This lesson follows an antibody Fv, a paired heavy-chain and light-chain variable domain, against a phage tail assembly chaperone protein. Every structure and every outcome below is computed, not measured, so real binding could turn out differently.

Target sequence: MPIAYTWQFDSLDVFPTYQTVTDAVESMHWRLTADDGLGHQAQAYGEQKTGPIDVNDFIPYDDLTLADVQGWCETQMGPDLDAVKAVLVGQINEQISPTVVSLPPPW
Starting heavy and light chains: VH: EVQLVESGGGVVQPGGSLRLSCAASGFTFSNNEMHWVRQAPGKGLEWVSVISPDGSSTYYADSVKGRFSISRDDSKNSLYLQMNSLRTEDTALYYCAKSFNFRFKVDFPGPIFMKVWGQGTTVTVSS VL: QSVLTQPPSASGTPGQRVTISCSGSSSNIGSNSVNWYQQLPGTAPKLLIYSNSNRPSGVPDRFSGSKSGTSASLAISGLQSEDEADYYCAAADSSNRWVFGGGTKLTVL

The predicted pose of the binder on its target:
């Protein structure tokens, strides 16, 4: 079963006023959950800045969707997204086949 | 294209000072931890210093602590290393490198690795 | 003086499997992930392995890494002449600082 990835954004930090626009997103507090569909999950989180804000190609805050913000975050991460996903897969694999386990005493 | 270019190396006498620069391009500089790593001629890699993305946290190798100061200027996409009280053992090729930082599990930082490196700038400390 | 100990050299012939060890302590490898860097002559280091066993895009699958306790290992299967390089392990330590191994010069005979 392939790993499913789900994005969440805990909050968005905005400039209340930026040139001609309001509430322009400056940074995104992202969370990414990997789920194998077999009872194992792993989660990463961090912060990504949006980079330069183009006021002539602007989405008002109230019109933003998860897909919009996810797209920005993935663009800013670039190849680093693959590394985040690989670490999450490693965490799931450790749950499936732990390198060290704790057992109760046999008595 | 992600790129890091170091500059500011040169020849100085023991006790002297130098300031190294690292110009960054092709990425949002303020998203990354930045590192200095050095390599003495014919020797291995030695980590020197790191600065957090927001500049609030800095850490140094024991060999340079108190003499070197790392800083960043996000408006110029630039990383700096101020090197004071230089010694002959500071002679090396100095690299800057960027890493990506994230967290997993509530109480644990994620793995940190230096994915992109510059070409290095040479510092020679000799009489 | 390297906190992480690697053999200073290793060698093999094309097609062989070679391993490079990296020995540390509970405060570095024991508590933190291990990275490996390849340095070809006259070039900057290149990330080869991160988070103990992951390969960045563009690194052949004949390179593999592992970690057990306070030790790590880099394995190179199907050795090729272009693998002749210096190899460094690295890890953070418990004081949010970084250490590199002393490096291993790999010679392909």
């Amino acid at each position: 079963m392939p790993i499913a990835y789900t994005w969440q954004f805990d909050s968005l930090d905005v400039f209340p006023t930026y040139q001609t626009v309001t509430d322009a997103v400056e940074s995104m507090h992202w969370r990414l959950t990997a789920d194998d569909g077999l009872g194992h999950q792993a989660q990463a989180y961090g912060e990504q800045k949006t980079g330069p804000i183009d006021v002539n190609d602007f989405i008002p805050y109230d019109d933003l969707t998860l897909a919009d913000v996810q797209g920005w975050c993935e663009t800013q991460m670039g190849p680093d997204l693959d590394a985040v996903k690989a670490v999450l897969v490693g965490q799931i694999n450790e749950q499936i086949s732990p390198t060290v386990v704790s057992l109760p005493p046999p008595w | 294209e992600v790129q890091l270019v170091e500059s500011g190396g040169g020849v100085v006498q023991p006790g002297g000072s130098l300031r190294l620069s690292c110009a960054a391009s092709g990425f949002t500089f303020s998203n990354n931890e930045m590192h200095w790593v050095r390599q003495a001629p014919g020797k291995g890699l030695e980590w020197v210093s790191v600065i957090s993305p927001d500049g609030s946290s800095t850490y140094y190798a024991d060999s340079v602590k108190g003499r070197f100061s790392i800083s960043r200027d996000d408006s110029k996409n630039s990383l700096y290393l101020q090197m004071n009280s230089l010694r002959t053992e500071d002679t090396a090729l100095y690299y800057c490198a960027k890493s990506f930082n994230f967290r997993f599990k509530v109480d644990f930082p994620g793995p940190i690795f230096m994915k992109v490196w510059g070409q290095g700038t040479t510092v020679t400390v000799s009489s | 003086q390297s906190v992480l100990t690697q053999p200073p050299s290793a060698s093999g012939t094309p097609g062989q499997r070679v391993t490079i060890s990296c020995s540390g302590s509970s405060s570095n490898i024991g508590s933190n992930s291990v990275n490996w860097y390849q340095q070809l002559p006259g070039t900057a280091p290149k990330l080869l392995i991160y988070s103990n066993s992951n390969r960045p895009s563009g690194v052949p699958d004949r390179f593999s890494g592992s970690k057990s306790g306070t030790s790590a290992s880099l394995a190179i299967s199907g050795l090729q002449s272009e693998d002749e390089a210096d190899y460094y392990c690295a890890a953070a330590d418990s004081s949010n600082r970084w250490v590199f191994g002393g490096g291993t010069k790999l010679t392909v005979l």

Residues are numbered sequentially along each chain. The starting design is the first baseline, and it sits mostly on its heavy chain. The long third loop, CDR-H3, reaches a target helix and the strand beside it. There, heavy-chain F102 nestles among target W30, A44, V84 and V87, F100 lies against M77, D80 and V84, and F113 covers A83. F104 meets Q91, P111 rests on V87, and K98 forms a salt bridge with D80. R103 pairs backbone to backbone with target Y45. In CDR-H1, T28 hydrogen bonds to target Q76, while N31 bonds to Q48 and the backbone of K49. The light chain adds Y50, against A83.

Each variant below carries one mutation and is compared with the current baseline.

## Heavy-chain F100M

The F100M mutation in CDR-H3 is predicted to leave binding about unchanged, so the baseline stays. F100 touches target M77, D80 and V84; M100 touches D80 and A83 instead. Both side chains are large and nonpolar, which probably explains why one can stand in for the other.

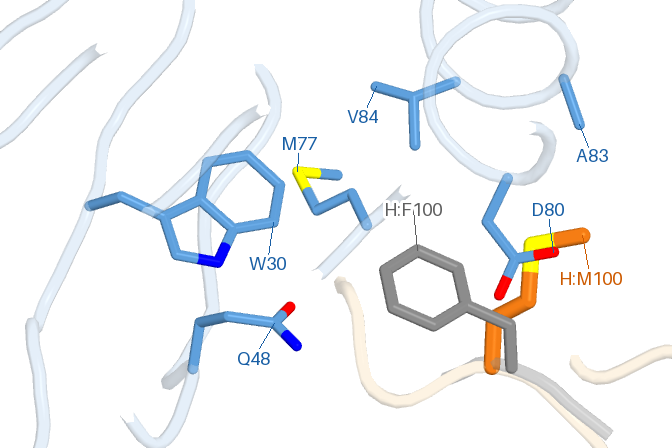
Heavy-chain F100M near target M77, D80, A83 and V84, with the old side chain gray, the new one orange and target residues blue. Here and below, any dashes link polar atoms that lie close in one sampled model; the text follows the consensus of the predictions, so the two can differ.

## Heavy-chain K115Y

K115Y, late in CDR-H3, comes out behind in the prediction, and the baseline is kept. K115 only grazes target P79 and D80. With Y115 the model settles on no reliable arrangement, so its contacts can't be read. Tyrosine does lack lysine's positive charge, a likely drawback beside the acidic D80.

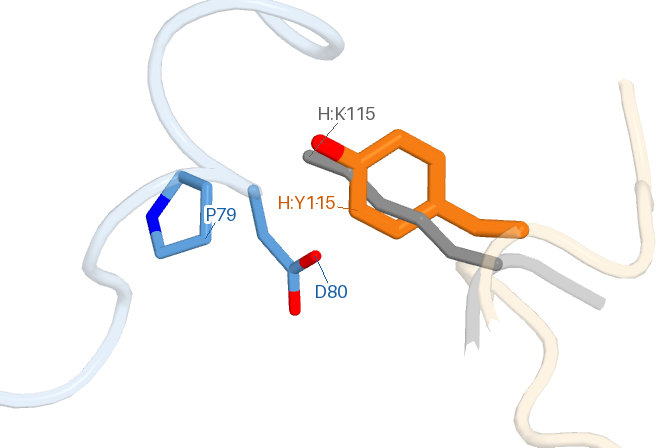
Heavy-chain K115Y beside target P79 and D80.

## Heavy-chain N31Y

In CDR-H1, N31Y is expected to hurt binding, and it is not carried forward. The original N31 hydrogen bonds to target Q48 and to the backbone of K49, lying close against both. The pose for Y31 is too uncertain to show what replaces those bonds. A bulky aromatic ring may simply be a poor substitute for a small amide here.

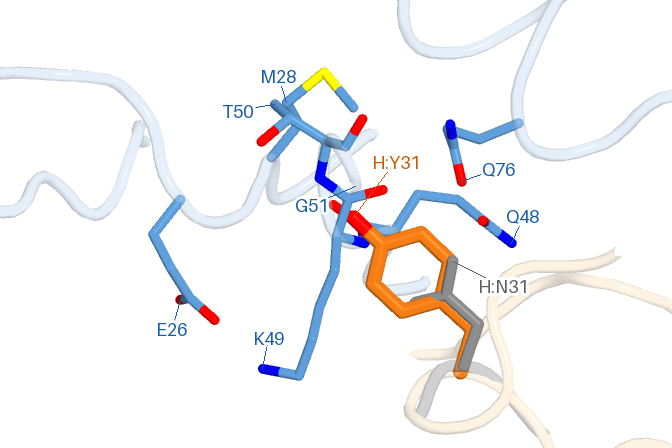
Heavy-chain N31Y laid onto the earlier design's pose, near target Q48, K49 and Q76.

## Heavy-chain K115R

K115R is predicted to improve binding, and this variant becomes the new baseline. Where K115 only skims the target, R115 forms a salt bridge with D80, hydrogen bonds to the backbone of P79 and rests against that proline. The positive charge is kept, and arginine's larger, charged end probably engages this acidic spot more fully. Small gains appear elsewhere too, including F104 touching target A44.

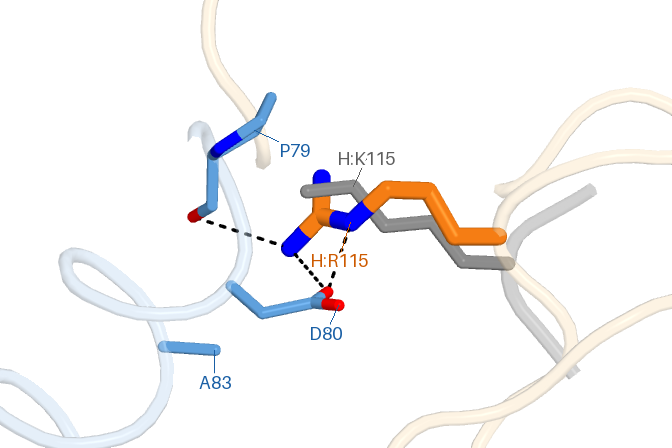
Heavy-chain K115R beside target P79, D80 and A83.

## Heavy-chain N31D

N31D falls far behind in the prediction, leaving the baseline as it was. In that baseline, N31 hydrogen bonds to target Q48, Q76 and the backbone of K49. No trustworthy pose emerges for D31. Aspartate is nearly the same size as asparagine, so the swap of a neutral amide for a negative charge is the likelier problem, though nearby K49 might have been expected to welcome it.

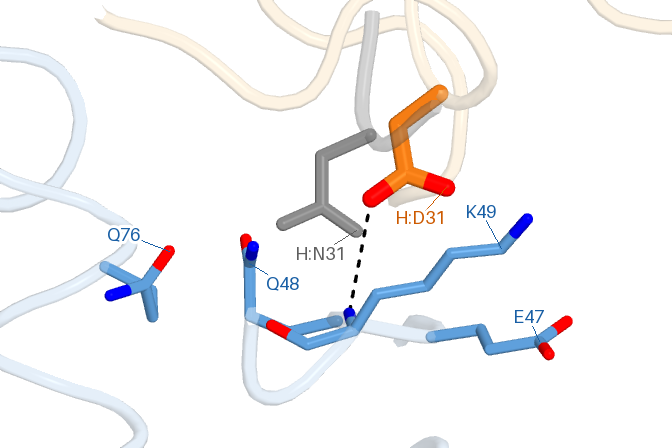
Heavy-chain N31D near target E47, Q48, K49 and Q76.

## Heavy-chain F100D

F100D is expected to hurt binding badly, and the baseline holds. F100 offers a broad nonpolar surface to target M77, D80 and V84. The modelled position of D100 is not dependable, but the chemistry suggests a cause: the mutation swaps that surface for a negative charge close to the target's own negative D80.

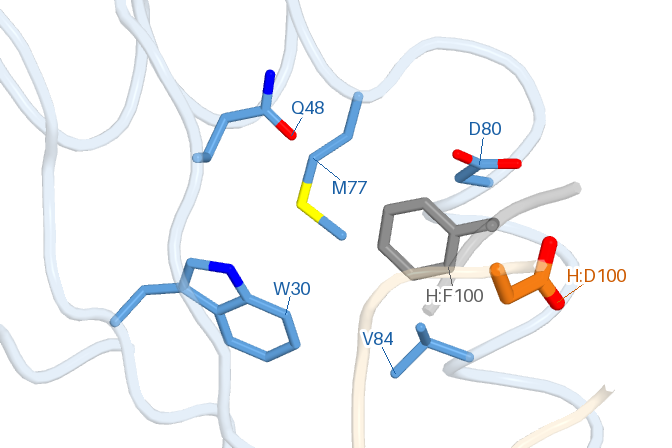
Heavy-chain F100D near target M77, D80 and V84.

## Heavy-chain F100Y

With F100Y, binding is predicted to be impaired, and the mutation is dropped. Y100 gains a hydrogen bond to target Q48 and still touches M77 and D80, but no longer V84. Elsewhere, N31 loses its bond to Q76 and R115 its bond to the P79 backbone. One new polar contact apparently doesn't repay what is disturbed around it.

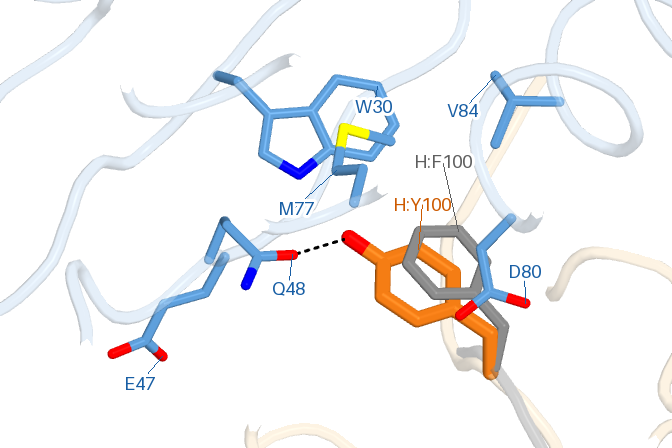
Heavy-chain F100Y near target Q48, M77, D80 and V84.

## Heavy-chain T28Q

The CDR-H1 mutation T28Q comes out behind in the prediction, so the baseline is unchanged. T28 is compact, touching target G51 and hydrogen bonding to Q76. The longer Q28 gives up both contacts and lies against K49 instead. N31 also loses its bond to Q76, although it gains one to the backbone of E47. The extra length probably suits this spot poorly.

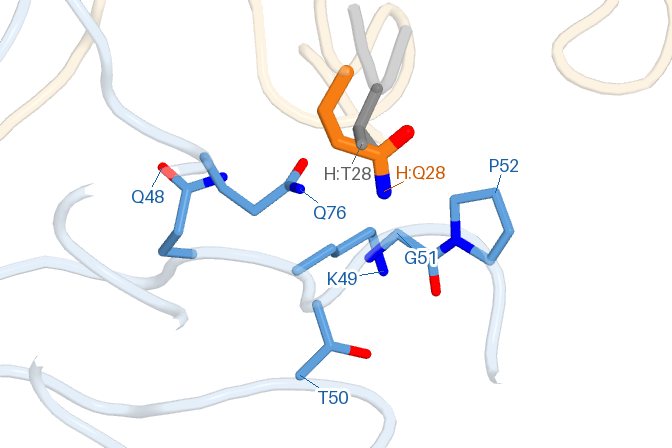
Heavy-chain T28Q near target K49, G51 and Q76.

## Heavy-chain F113M

F113M makes no real difference in the prediction, and the baseline remains. F113 and M113 both lie against target A83, a small nonpolar residue. Keeping a nonpolar side chain there likely preserves what matters. R115 loses its bond to the P79 backbone, while K105 gains contact with Q91.

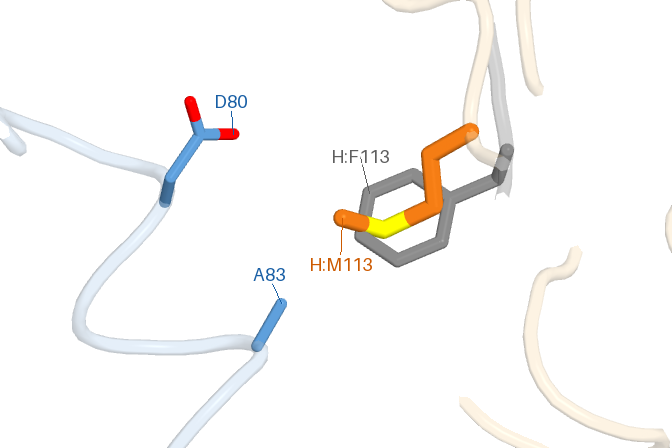
Heavy-chain F113M beside target D80 and A83.

## Heavy-chain N31T

N31T is expected to weaken binding, and the baseline keeps its asparagine. T31 merely brushes target E47, Q48 and K49, and all of N31's hydrogen bonds are gone. T28 picks up a bond to Q48 but leaves G51. Threonine is polar, yet it is shorter and has no amide, so it probably cannot cover the same set of partners.

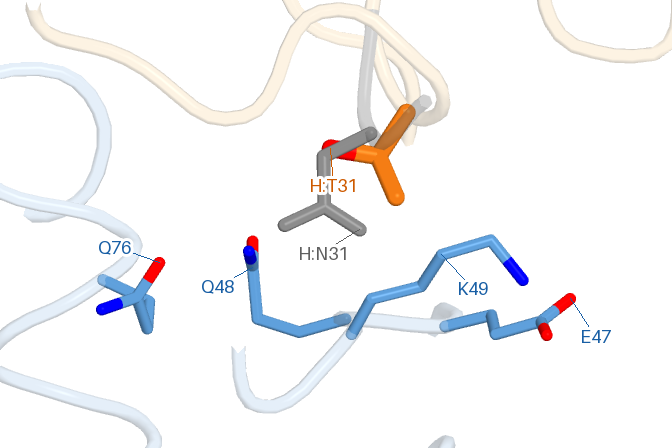
Heavy-chain N31T near target E47, Q48, K49 and Q76.

## Heavy-chain P111G

Replacing proline in CDR-H3, P111G is predicted to impair binding and is set aside. P111 rests against target V87; G111, having no side chain, makes no lasting contact. Hydrogen bonds to Y45 from D107 and from the backbone of V106 also vanish. Glycine's added flexibility may loosen the loop, though the contacts alone can't prove it.

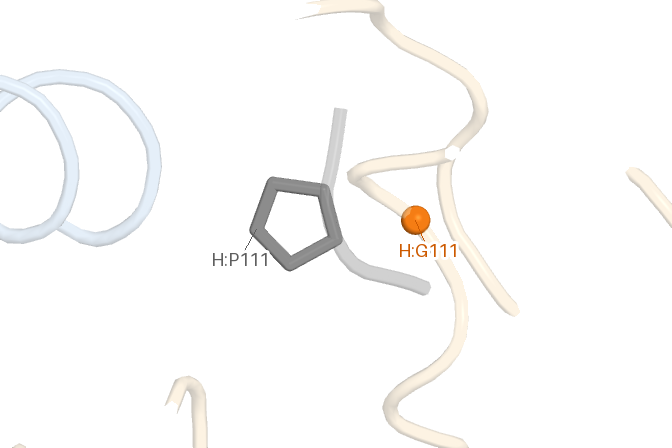
Heavy-chain P111G, with the old binder laid onto the new pose and no target residue close enough to be drawn.

## Heavy-chain F113N

F113N lands far behind in the prediction, and the baseline stands. The aromatic F113 covers target A83, whereas N113 has no pose firm enough to interpret. A polar amide facing a nonpolar alanine is a plausible mismatch, since it gives up the nonpolar character that methionine retained.

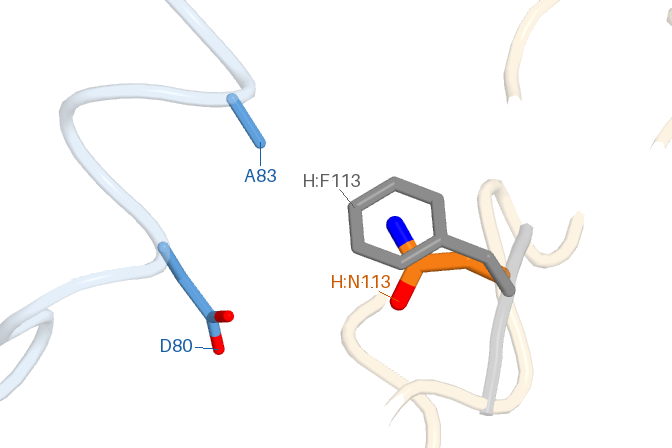
Heavy-chain F113N beside target D80 and A83.

## Heavy-chain R115F

R115F is predicted to impair binding severely, so arginine stays in the baseline. R115 holds a salt bridge with target D80 and contacts P79. The model gives no dependable placement for F115, but phenylalanine has no charge with which to answer D80, which is the likeliest reason for the drop.

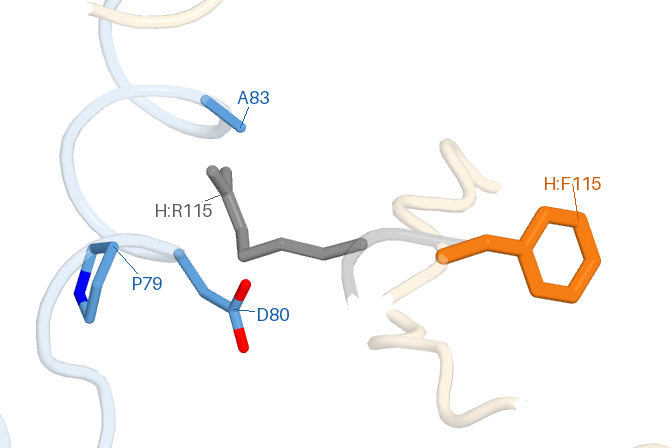
Heavy-chain R115F beside target P79, D80 and A83.

## Heavy-chain F104L

F104L moves far ahead in the prediction and becomes the new baseline, alongside K115R. F104 touches target A44 and Q91; L104 keeps both and adds V87. The gain comes despite the loss of two hydrogen bonds, from the V106 backbone to Y45 and from R115 to the P79 backbone. A compact, branched aliphatic side chain seems to suit the nonpolar A44 and V87 better than a flat ring.

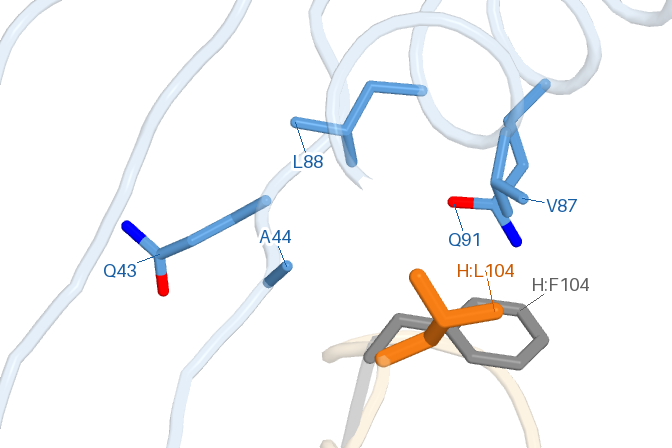
Heavy-chain F104L near target A44, V87 and Q91.

## Heavy-chain F113L

F113L comes out ahead in the prediction and joins the baseline. Oddly, L113 only lightly touches target A83, where F113 made fuller contact. Leucine keeps the site nonpolar, but the contacts do not explain why it should be better than phenylalanine.

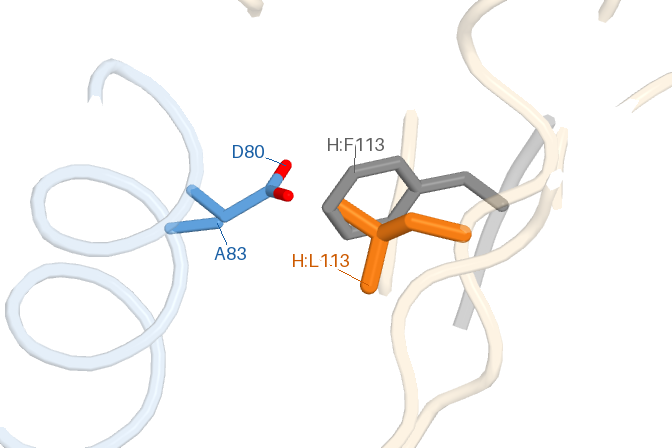
Heavy-chain F113L beside target D80 and A83.

## The best design and what this target wants

The overall best design combines heavy-chain K115R, F104L and F113L, and is predicted to bind far better than the start.

Final heavy and light chains: VH: EVQLVESGGGVVQPGGSLRLSCAASGFTFSNNEMHWVRQAPGKGLEWVSVISPDGSSTYYADSVKGRFSISRDDSKNSLYLQMNSLRTEDTALYYCAKSFNFRLKVDFPGPILMRVWGQGTTVTVSS VL: QSVLTQPPSASGTPGQRVTISCSGSSSNIGSNSVNWYQQLPGTAPKLLIYSNSNRPSGVPDRFSGSKSGTSASLAISGLQSEDEADYYCAAADSSNRWVFGGGTKLTVL

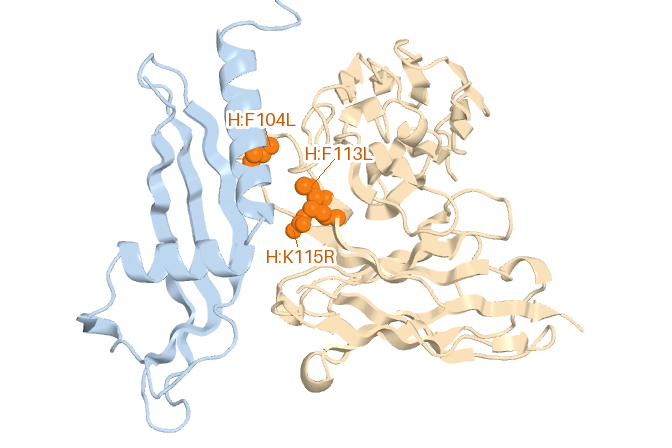
The whole final complex, with the target pale blue, the binder pale orange and the changed side chains as orange spheres.

The predictions favor a heavy-chain-led binder whose CDR-H3 meets the target's helix with nonpolar side chains and a well-placed positive charge. Position 115 favors arginine beside target D80; lysine is weaker, and the uncharged aromatics fare worse. The salt bridge looks more important than the bond to the P79 backbone, which is absent from the final design.

At 104, leucine is favored against A44, V87 and Q91. Position 113 wants a nonpolar side chain near A83, with leucine ahead for reasons that remain unclear, and asparagine is best avoided. At 100, phenylalanine or methionine serves about equally, tyrosine is weaker and a negative charge near D80 is a poor choice. Proline at 111 is worth keeping over glycine.

In CDR-H1, N31 is best left alone: tyrosine, threonine and especially aspartate all fall behind its amide, which reaches Q48, Q76 and the K49 backbone. T28 is preferred to the longer glutamine. Heavy-chain K98, F102 and R103 and light-chain Y50 also make contacts in the final model, but no mutation tests them, so their importance remains an open question.